Q: The target is a bacterial phosphoribosylglycinamide formyltransferase, with this sequence: MNIAVFASHGGSDLQAIIDGCRDGRINATVKVVISNNRDSMALVRSNGEGIPNYHMSVKKYGSEEALAKEILNVLNQYSIDMIFLAGYMRMLHISILEKYNNRVFNIHPALLPKFGGKGMYGMNVHTAVIAAKEKETGVTIHRVNAEYDSGEIVAQTKVNVYENDTPEILADRVLEREHEFLVEVISDIVCGKIPLG

The binder starts as: SAEAERELNRRALEAAAETVARRGYASSLEDARRKLARLLQYLFGDDFDLDIMLNGDPEPNPSLYRQAREILISIAEQGLFWDPSQ

Folding the sequences together gives this model.
């Protein structure tokens, strides 16, 4: 089972996936890491782990179509079975989503459909949860498909919200669970408990 | 048309800047625009260029600038602004 991970920034989710593969919790390999941001820590982590990685952007390749073609070439080169979007801020081109139909997954630090959408990035999610006085938040893993903005919810896990939480405290608690949850769900995909394709 | 898209982008930026300034995230509309440009640069990486979004040719990367516009609209409507440089 060959995994491609797409990430834009820090890559702590990427690191959790790499660690889970390396210690045998996930029976798969991260074969390639792709980022739209040349200076991302995700690429730095990939280099430190000896994993092939690429900065890929429209500026580099000239157009969205040319970028999509080169991404597909890289995914094919590494015989990728599934794509995991882990803090990746760009939408994948439709040609990639069609080629990898039902094999693309994304993670979001909320109990979707609540607290999703274009404004729910970074700390905004946790700020909104606290402002709404929610008692629970969580993490959602879902498919990404060409025909829908968000695909099927694959799995969710709940995280408690406490009365005295700050967005920062809540974010840390959610992120800790997120890293564990990623490994659990990817392992379930790899072993066939969750369908792939 | 390309000019219609640029006009939609300009309107989205101004609406977001007004919200950012009104909510106290910025000291002026100019400061708000600068902070929004930094945010979009952070989110979209090397491909983002504010001058292209507002005045240039987005054709090579139209989905990036539509996504950027959607984020500006969400800031204007929801009033949530997170500055990753802070």
């Amino acid at each position: 089972m060959n995994i491609a991970v797409f990430a834009s920034h820090g890559g702590s989710d990427l690191q959790a996936i790499i660690d889970g593969c390396r210690d045998g919790r996930i029976n798969a390999t991260v074969k390639v890491v792709i980022s739209n941001n040349r200076d991302s820590m995700a690429l730095v982590r990939s280099n430190g782990e000896g994993i092939p990685n690429y900065h890929m952007s429209v500026k580099k390749y000239g157009s969205e179509e040319a970028l999509a073609k080169e991404i597909l070439n890289v995914l094919n080169q590494y015989s990728i079975d599934m794509i995991f979007l882990a803090g990746y801020m760009r939408m994948l081109h439709i040609s990639i989503l069609e080629k990898y139909n039902n094999r693309v997954f994304n993670i979001h630090p909320a109990l979707l459909p609540k607290f999703g959408g274009k404004g729910m990035y970074g700390m905004n999610v946790h700020t909104a949860v606290i402002a709404a006085k929610e008692k629970e938040t969580g993490v959602t893993i879902h498919r990404v498909n060409a025909e829908y903005d968000s695909g099927e919810i694959v799995a969710q896990t709940k995280v408690n919200v406490y009365e005295n939480d700050t967005p920062e405290i809540l974010a840390d608690r959610v992120l800790e669970r997120e890293h564990e949850f990623l490994v659990e769900v990817i392992s379930d995909i790899v072993c066939g408990k969750i369908p792939l394709g | 048309s390309a000019e219609a898209e640029r006009e939609l982008n300009r309107r989205a930026l101004e609406a977001a800047a007004e919200t950012v300034a009104r909510r106290g995230y910025a000291s002026s509309l100019e400061d708000a625009r600068r902070k929004l440009a930094r945010l979009l640069q952070y989110l979209f990486g090397d491909d983002f260029d504010l001058d292209i979004m507002l005045n240039g040719d987005p054709e090579p990367n139209p989905s990036l600038y539509r996504q950027a516009r959607e984020i500006l609209i969400s800031i204007a409507e929801q009033g949530l602004f997170w500055d990753p440089s802070q």

A: All structures and binding effects discussed here are computed predictions, not measurements.

Q: Binder loop residue D46 forms a salt bridge with target R38 and hydrogen bonds with H55 and, through its backbone, K59. What is the expected outcome of D to N at position 46?

A: Probably unchanged binding, so the starting design remains the incumbent, the best so far. Asparagine keeps the H55 and K59 bonds and trades the salt bridge for a hydrogen bond to R38's backbone. The negative charge seems dispensable.

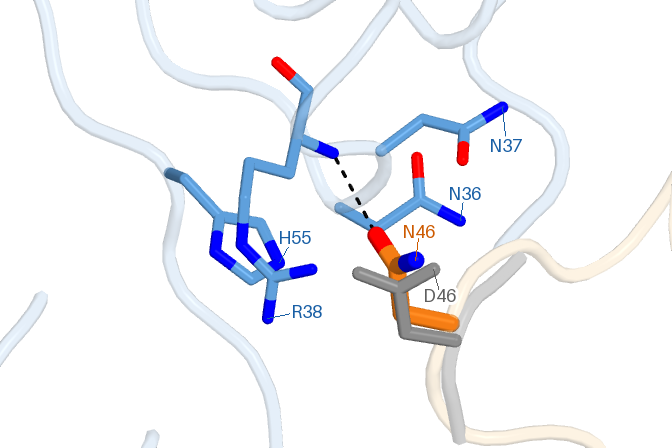
D to N at position 46, with the old side chain gray, the new one orange, and target N36, N37, R38 and H55 blue. Dashes in these pictures mark polar contacts in a single prediction; the description keeps to bonds found in a majority of the models.

Q: E70, in the binder's fourth helix, lies against target K118 and forms a salt bridge with it. Is E to N at position 70 predicted to be better, worse or the same?

A: About the same, and the incumbent stays. Asparagine still rests on K118, suggesting that the charge pairing adds little.

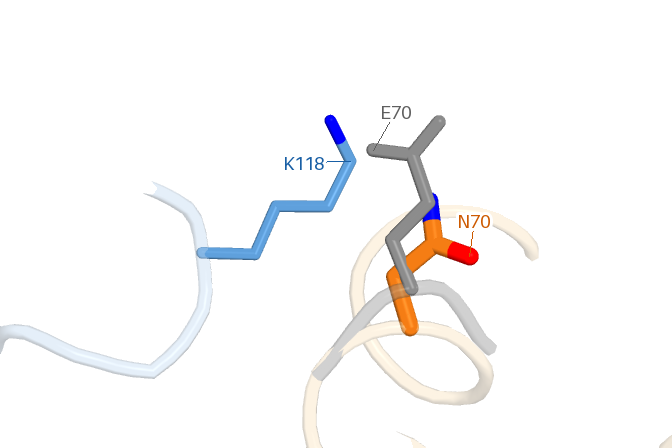
E to N at position 70, with target K118.

Q: Binder loop residue D47 nestles against target S57 and V58 and hydrogen-bonds to the backbone of V58 and K59. State how D to P at position 47 alters the modelled interaction.

A: It is greatly diminished, and the change is dropped. Proline touches only S57, and binder D46 loses its bond to K59, though binder L64 gains a backbone bond to target E64. Proline's side chain cannot accept hydrogen bonds, which probably leaves this loop poorly anchored.

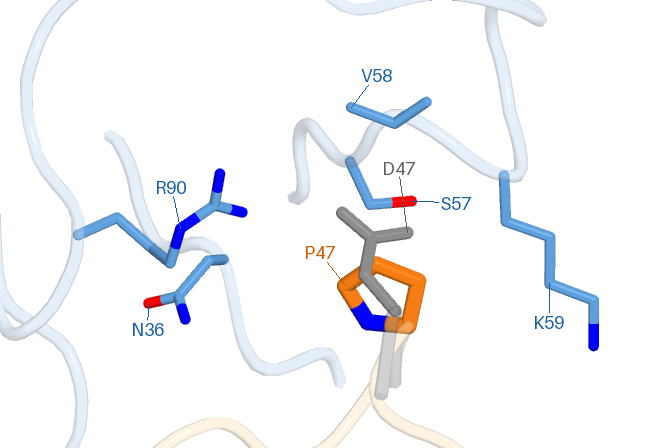
D to P at position 47, with target S57, V58, K59 and R90.

Q: L39, in the binder's second helix, leans on target Y121. Is my colleague right that L to I at position 39 weakens predicted binding?

A: No, it is comparable, and the incumbent stays. Isoleucine only grazes Y121, while binder L80 gains contact with target M120 and T127, and binder W82 adds a backbone bond to Y121. These may offset the looser fit.

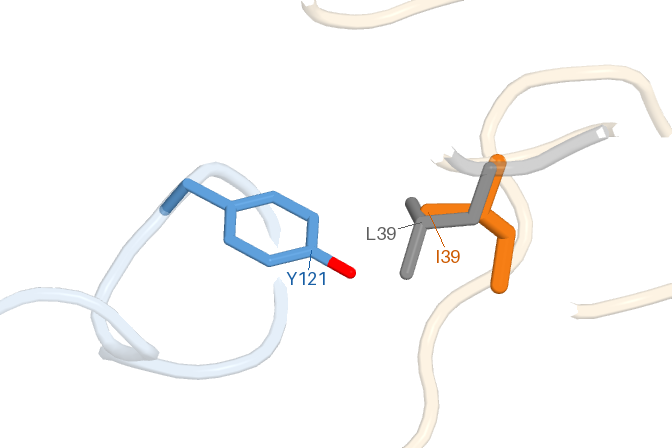
L to I at position 39, with target Y121.

Q: Binder D47 holds the target backbone at V58 and K59, while Q78, in the fourth helix, just brushes target G119 and M120. What is expected from D to L at position 47 with Q to W at position 78?

A: Probably much weaker binding, so neither is kept. The mutant cannot be placed reliably on the target. Leucine's inability to make aspartate's hydrogen bonds is a plausible cause, but the bulky tryptophan could also contribute.

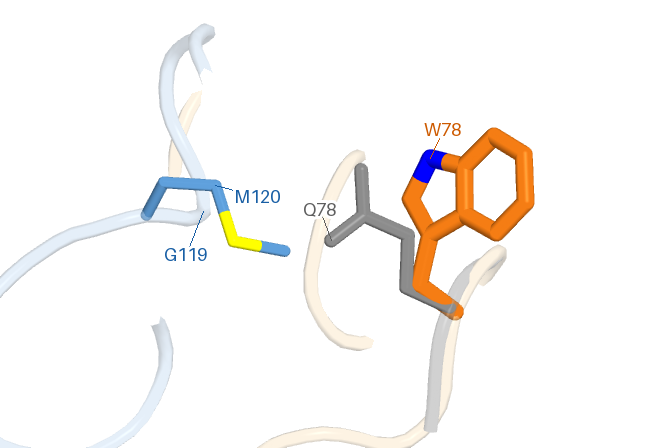
Q to W at position 78 near target G119 and M120, with the mutant laid onto the earlier design's pose.

Q: Binder loop residue W82 covers target Y121, G122 and M123, and its backbone bonds to N124; binder Q78 is marginal. Is Q to T at position 78 with W to Y at position 82 predicted to be better, worse or the same?

A: About the same, so neither is kept. Threonine makes no lasting contact. Tyrosine retains the G122, M123 and N124 contacts and bonds to Y121 through its backbone, while binder N61 gains a bond to target R90. A smaller aromatic ring apparently serves here.

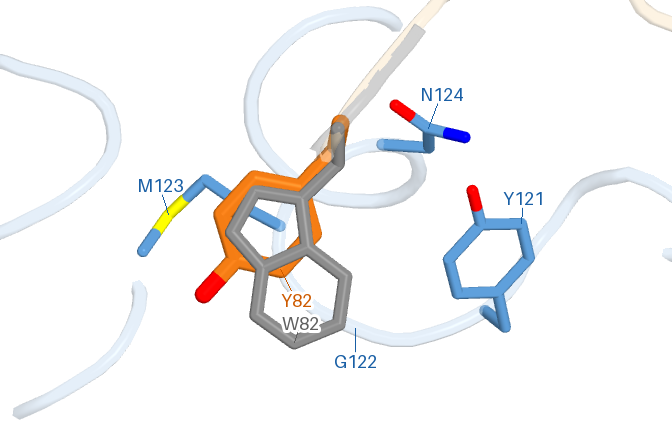
W to Y at position 82, with target Y121, G122, M123 and N124.

Q: Y42, in the binder's second helix, rests on target H9 and bonds to it through the backbone. Binder loop residue F81 skims target N124. State how Y to P at position 42 with F to L at position 81 alters the modelled interaction.

A: It is sharply diminished, and both are discarded. Proline keeps only the backbone bond, leucine grazes target N124 and T127, and binder W82 stops packing against Y121 and G122. Proline may distort the helix, or leucine may unsettle neighbouring W82; this mutant cannot tell us which.

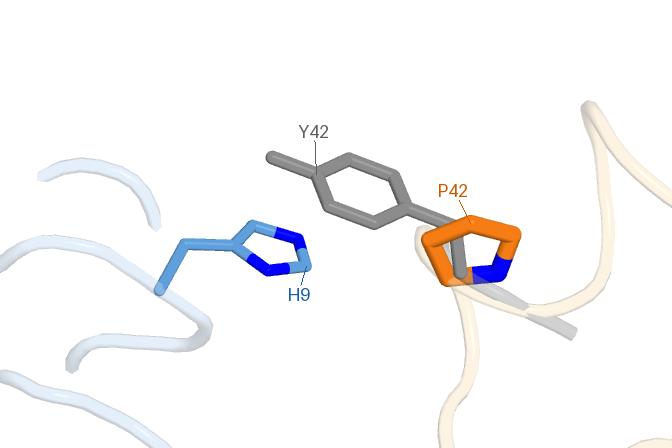
Y to P at position 42, with target H9.

Q: L43, in the binder's second helix, contacts target Y121. S63, in the fourth, hydrogen-bonds to target E64 and R90. Does L to V at position 43 with S to H at position 63 weaken predicted binding, as my colleague thinks?

A: Yes, and the incumbent stays. Valine touches Y121 and M89, and histidine holds E64 but loses R90. Binder D47 and N61 now engage R90, while binder Q67 loses its bonds to R90 and M89's backbone. That rearrangement may be the cost, though neither change is isolated.

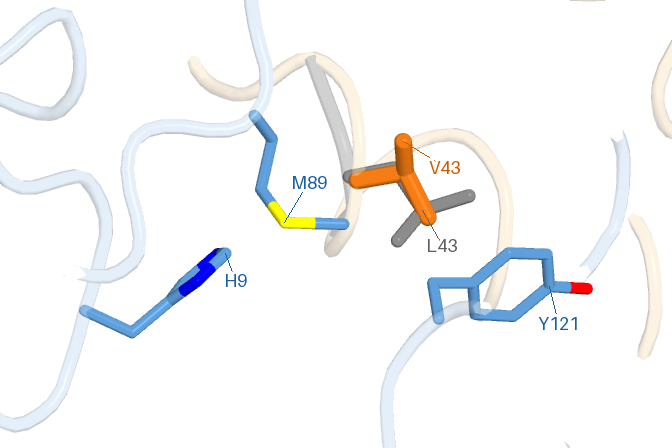
L to V at position 43, with target H9, M89 and Y121.

Q: Binder L43 sits against target Y121, and binder loop residue N61 against target V58. What is expected from L to N at position 43 with N to G at position 61?

A: Probably far weaker binding, so both are dropped. Asparagine meets target M89 instead of Y121, and glycine scarcely reaches target E64. Binder D47 pairs with R90 and binder L80 reaches A128, but binder Q67 loses R90. Either a polar group in a greasy spot or a slacker loop could be responsible.

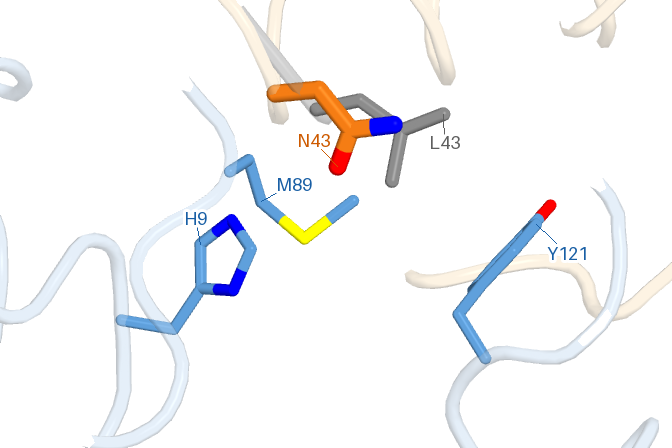
L to N at position 43, with target H9, M89 and Y121.

Q: Binder D47 fits against target S57 and V58 and bonds to the backbone there. Is D to Y at position 47 predicted to be better, worse or the same?

A: Far worse, with no dependable binding arrangement, so the incumbent stays. Together with the proline and leucine mutants, this suggests that the site needs a compact hydrogen-bond acceptor for the target's backbone NH groups.

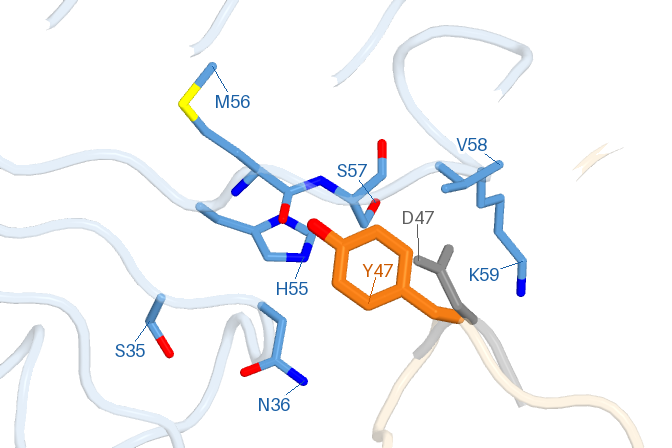
D to Y at position 47 near target S57, V58 and K59, with the mutant laid onto the earlier design's pose.

Q: Binder N61 lies against target V58. State how N to G at position 61, on its own, alters the modelled interaction.

A: It is greatly diminished, and the change is dropped. Glycine makes no steady contact, binder P60 and P62 lose target E64, and binder E59 comes close to that like-charged residue. Asparagine probably helps shape the loop. This change alone could account for the earlier result with L to N at position 43.

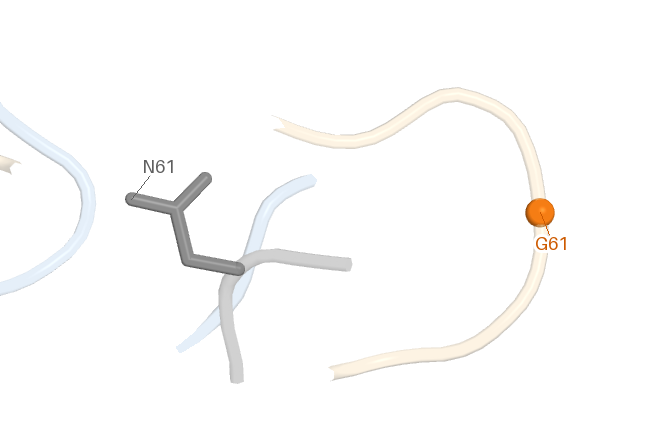
N to G at position 61, with the old binder laid onto the new pose and no target residue near enough to draw.

Q: Binder E70 pairs its charge with target K118. Is my colleague right that E to A at position 70 lowers predicted affinity?

A: No, it is comparable, and the incumbent stays. Even alanine touches K118, so, as with asparagine, simple contact seems sufficient.

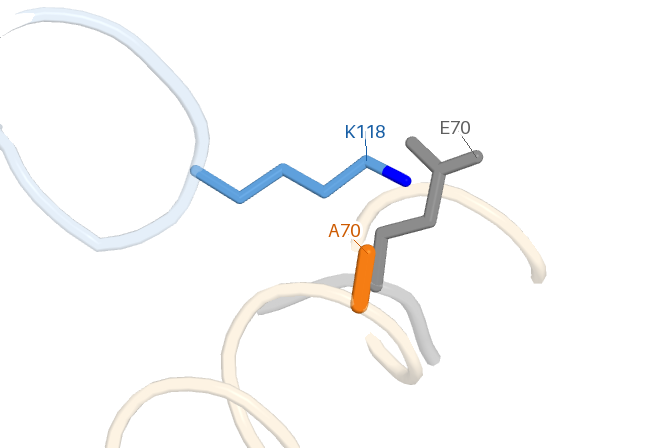
E to A at position 70, with target K118.

Q: Binder D46 engages target R38, H55 and K59. What is the expected outcome of D to R at position 46?

A: Probably much weaker binding, and the change is discarded. No convincing complex emerges. Since neutral asparagine is tolerated, the likely trouble is arginine's length or its positive charge near R38 and K59.

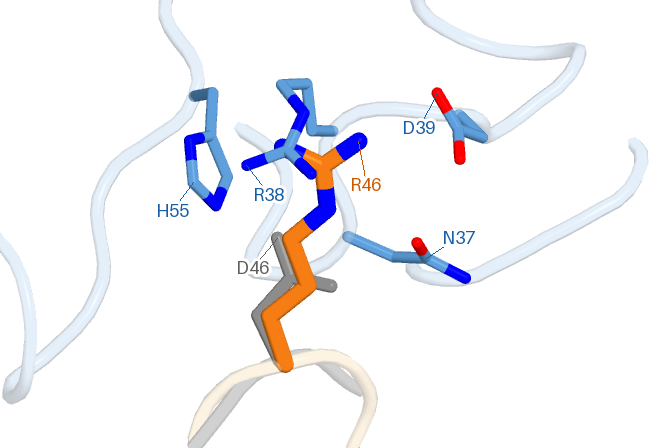
D to R at position 46 near target N37, R38, D39 and H55, with the mutant laid onto the earlier design's pose.

Q: Binder Y42 meets target H9 through both packing and a backbone bond. Is Y to N at position 42 predicted to be better, worse or the same?

A: About the same, so the incumbent stays. Asparagine loses the packing, but its backbone bonds to both H9 and target N37, and binder S74 gains a bond to K118's backbone. The ring appears optional, so its loss alone is unlikely to explain the proline mutant.

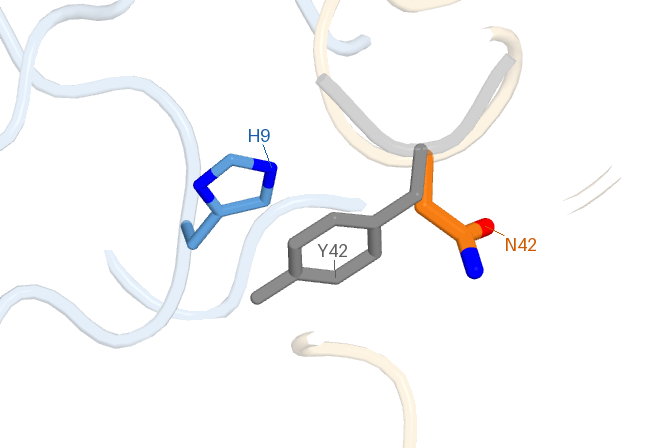
Y to N at position 42, with target H9.

Q: Binder L43 touches target Y121, and L64, in the fourth helix, leans on target R90. State how L to T at position 43 with L to W at position 64 alters the modelled interaction.

A: It is severely diminished, and neither is kept. The mutant has no trustworthy placement. Threonine offers less hydrophobic surface and tryptophan may crowd R90, but their effects cannot be separated.

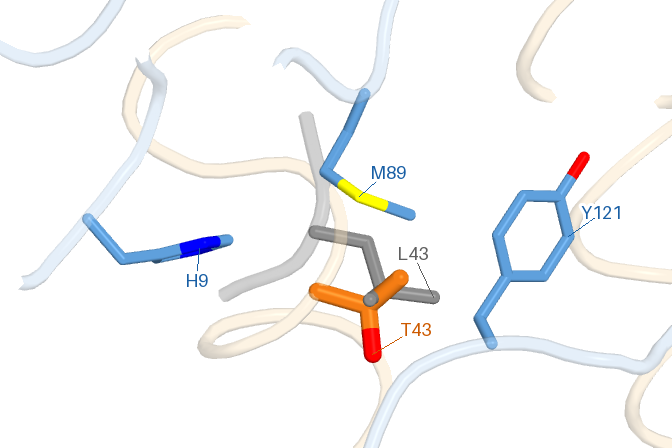
L to T at position 43, with target H9, M89 and Y121.

Q: S74, in the binder's fourth helix, contacts target K118 and hydrogen-bonds to G119's backbone. Does S to G at position 74 weaken predicted binding, as my colleague thinks?

A: No, it is predicted to bind more strongly, and this mutant becomes the incumbent. Glycine hardly touches either residue, but binder I75 now packs against Y121, binder L80's backbone bonds to N124, and binder N61 bonds to R90. Losing the hydroxyl may let the helix settle more favorably against the target.

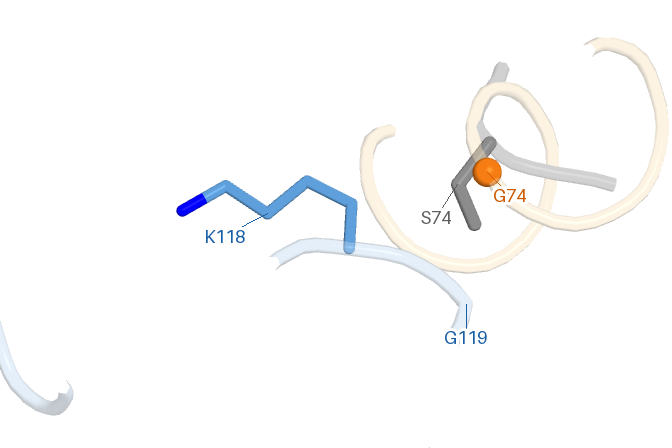
S to G at position 74, with target K118 and G119.

Q: Binder loop residue P60 shares a backbone hydrogen bond with target E64, and binder L64 rests on target R90. What is expected from P to R at position 60 with L to V at position 64?

A: Probably improved binding, and both join G74 in the new incumbent. Arginine has no stable target contact, and valine still meets R90. Binder F44 gains target M89; binder D46 bonds to S57 and packs against K59 instead of bonding to it; binder N61 loses R90. The contacts do not clearly explain the gain, and neither change can be credited alone.

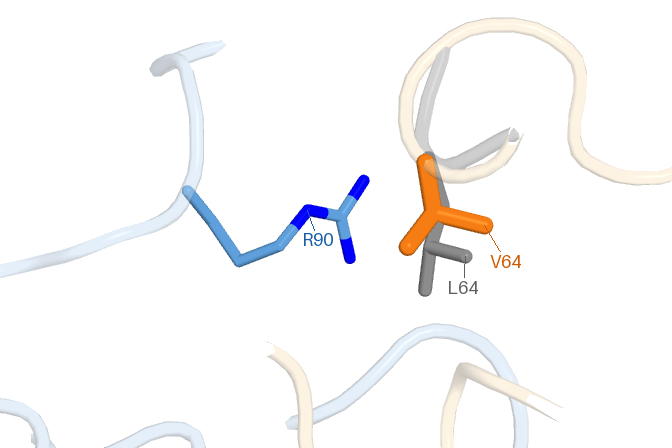
L to V at position 64, with target R90.

Q: Binder G74 only brushes target K118 and G119. Is G to P at position 74 predicted to be better, worse or the same?

A: About the same, so glycine stays. Proline packs against both residues and binder L43 regains Y121, but binder Q67, I75 and L80 lose contacts with M91, Y121 and N124, respectively. Gains and losses seem to cancel, and serine's hydrogen bond again looks unnecessary.

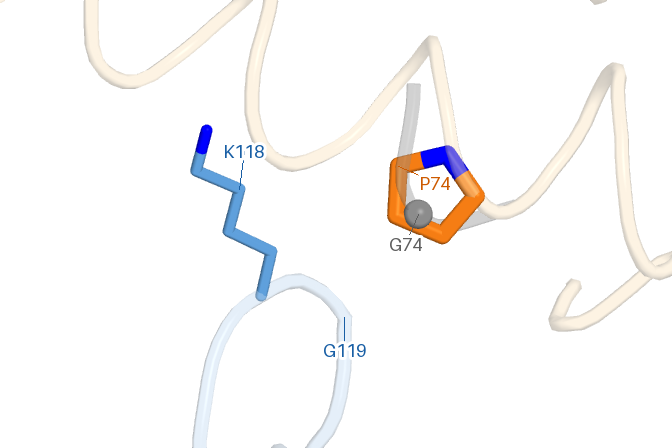
G to P at position 74, with target K118 and G119.

Q: Which design comes out best overall?

A: The one with R60, V64 and G74, which has a confidently modelled interface and is predicted to bind better than the start: SAEAERELNRRALEAAAETVARRGYASSLEDARRKLARLLQYLFGDDFDLDIMLNGDPERNPSVYRQAREILIGIAEQGLFWDPSQ

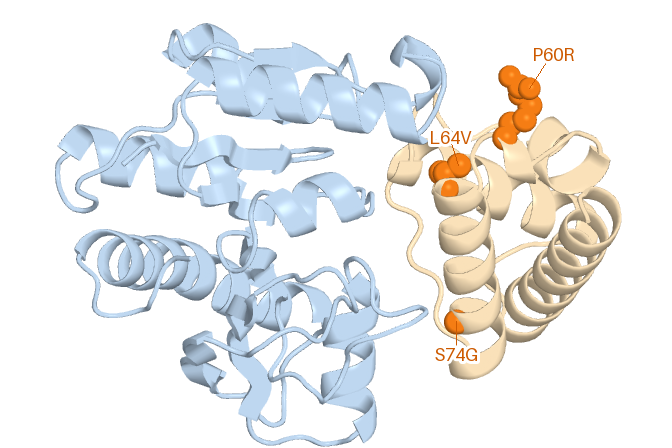
The whole final complex, with the target pale blue, the binder pale orange and side chains that differ from the start as orange spheres.

Q: What does this target want from a binder?

A: The predictions favor aspartate at binder position 47, holding the target backbone at V58 and K59, with asparagine at 61 against V58 and a short polar residue at 46. Binder S63 and Q67 supply hydrogen bonds around target R90, while hydrophobic residues at 39, 43, 44, 71 and 75 cover M89 and Y121, though most of these are not tested singly. An aromatic at 82 suits target Y121 to M123, glycine or proline is favored over serine at 74, and R60 and V64 are favored as a pair. The ring at 42 and the charge at 70 appear optional.

The predictions disfavor proline or tyrosine at 47, arginine at 46 and glycine at 61. Proline at 42, leucine at 47 or 81, smaller or polar residues at 43, histidine at 63 and tryptophan at 64 or 78 are suspect, but appear only in paired changes.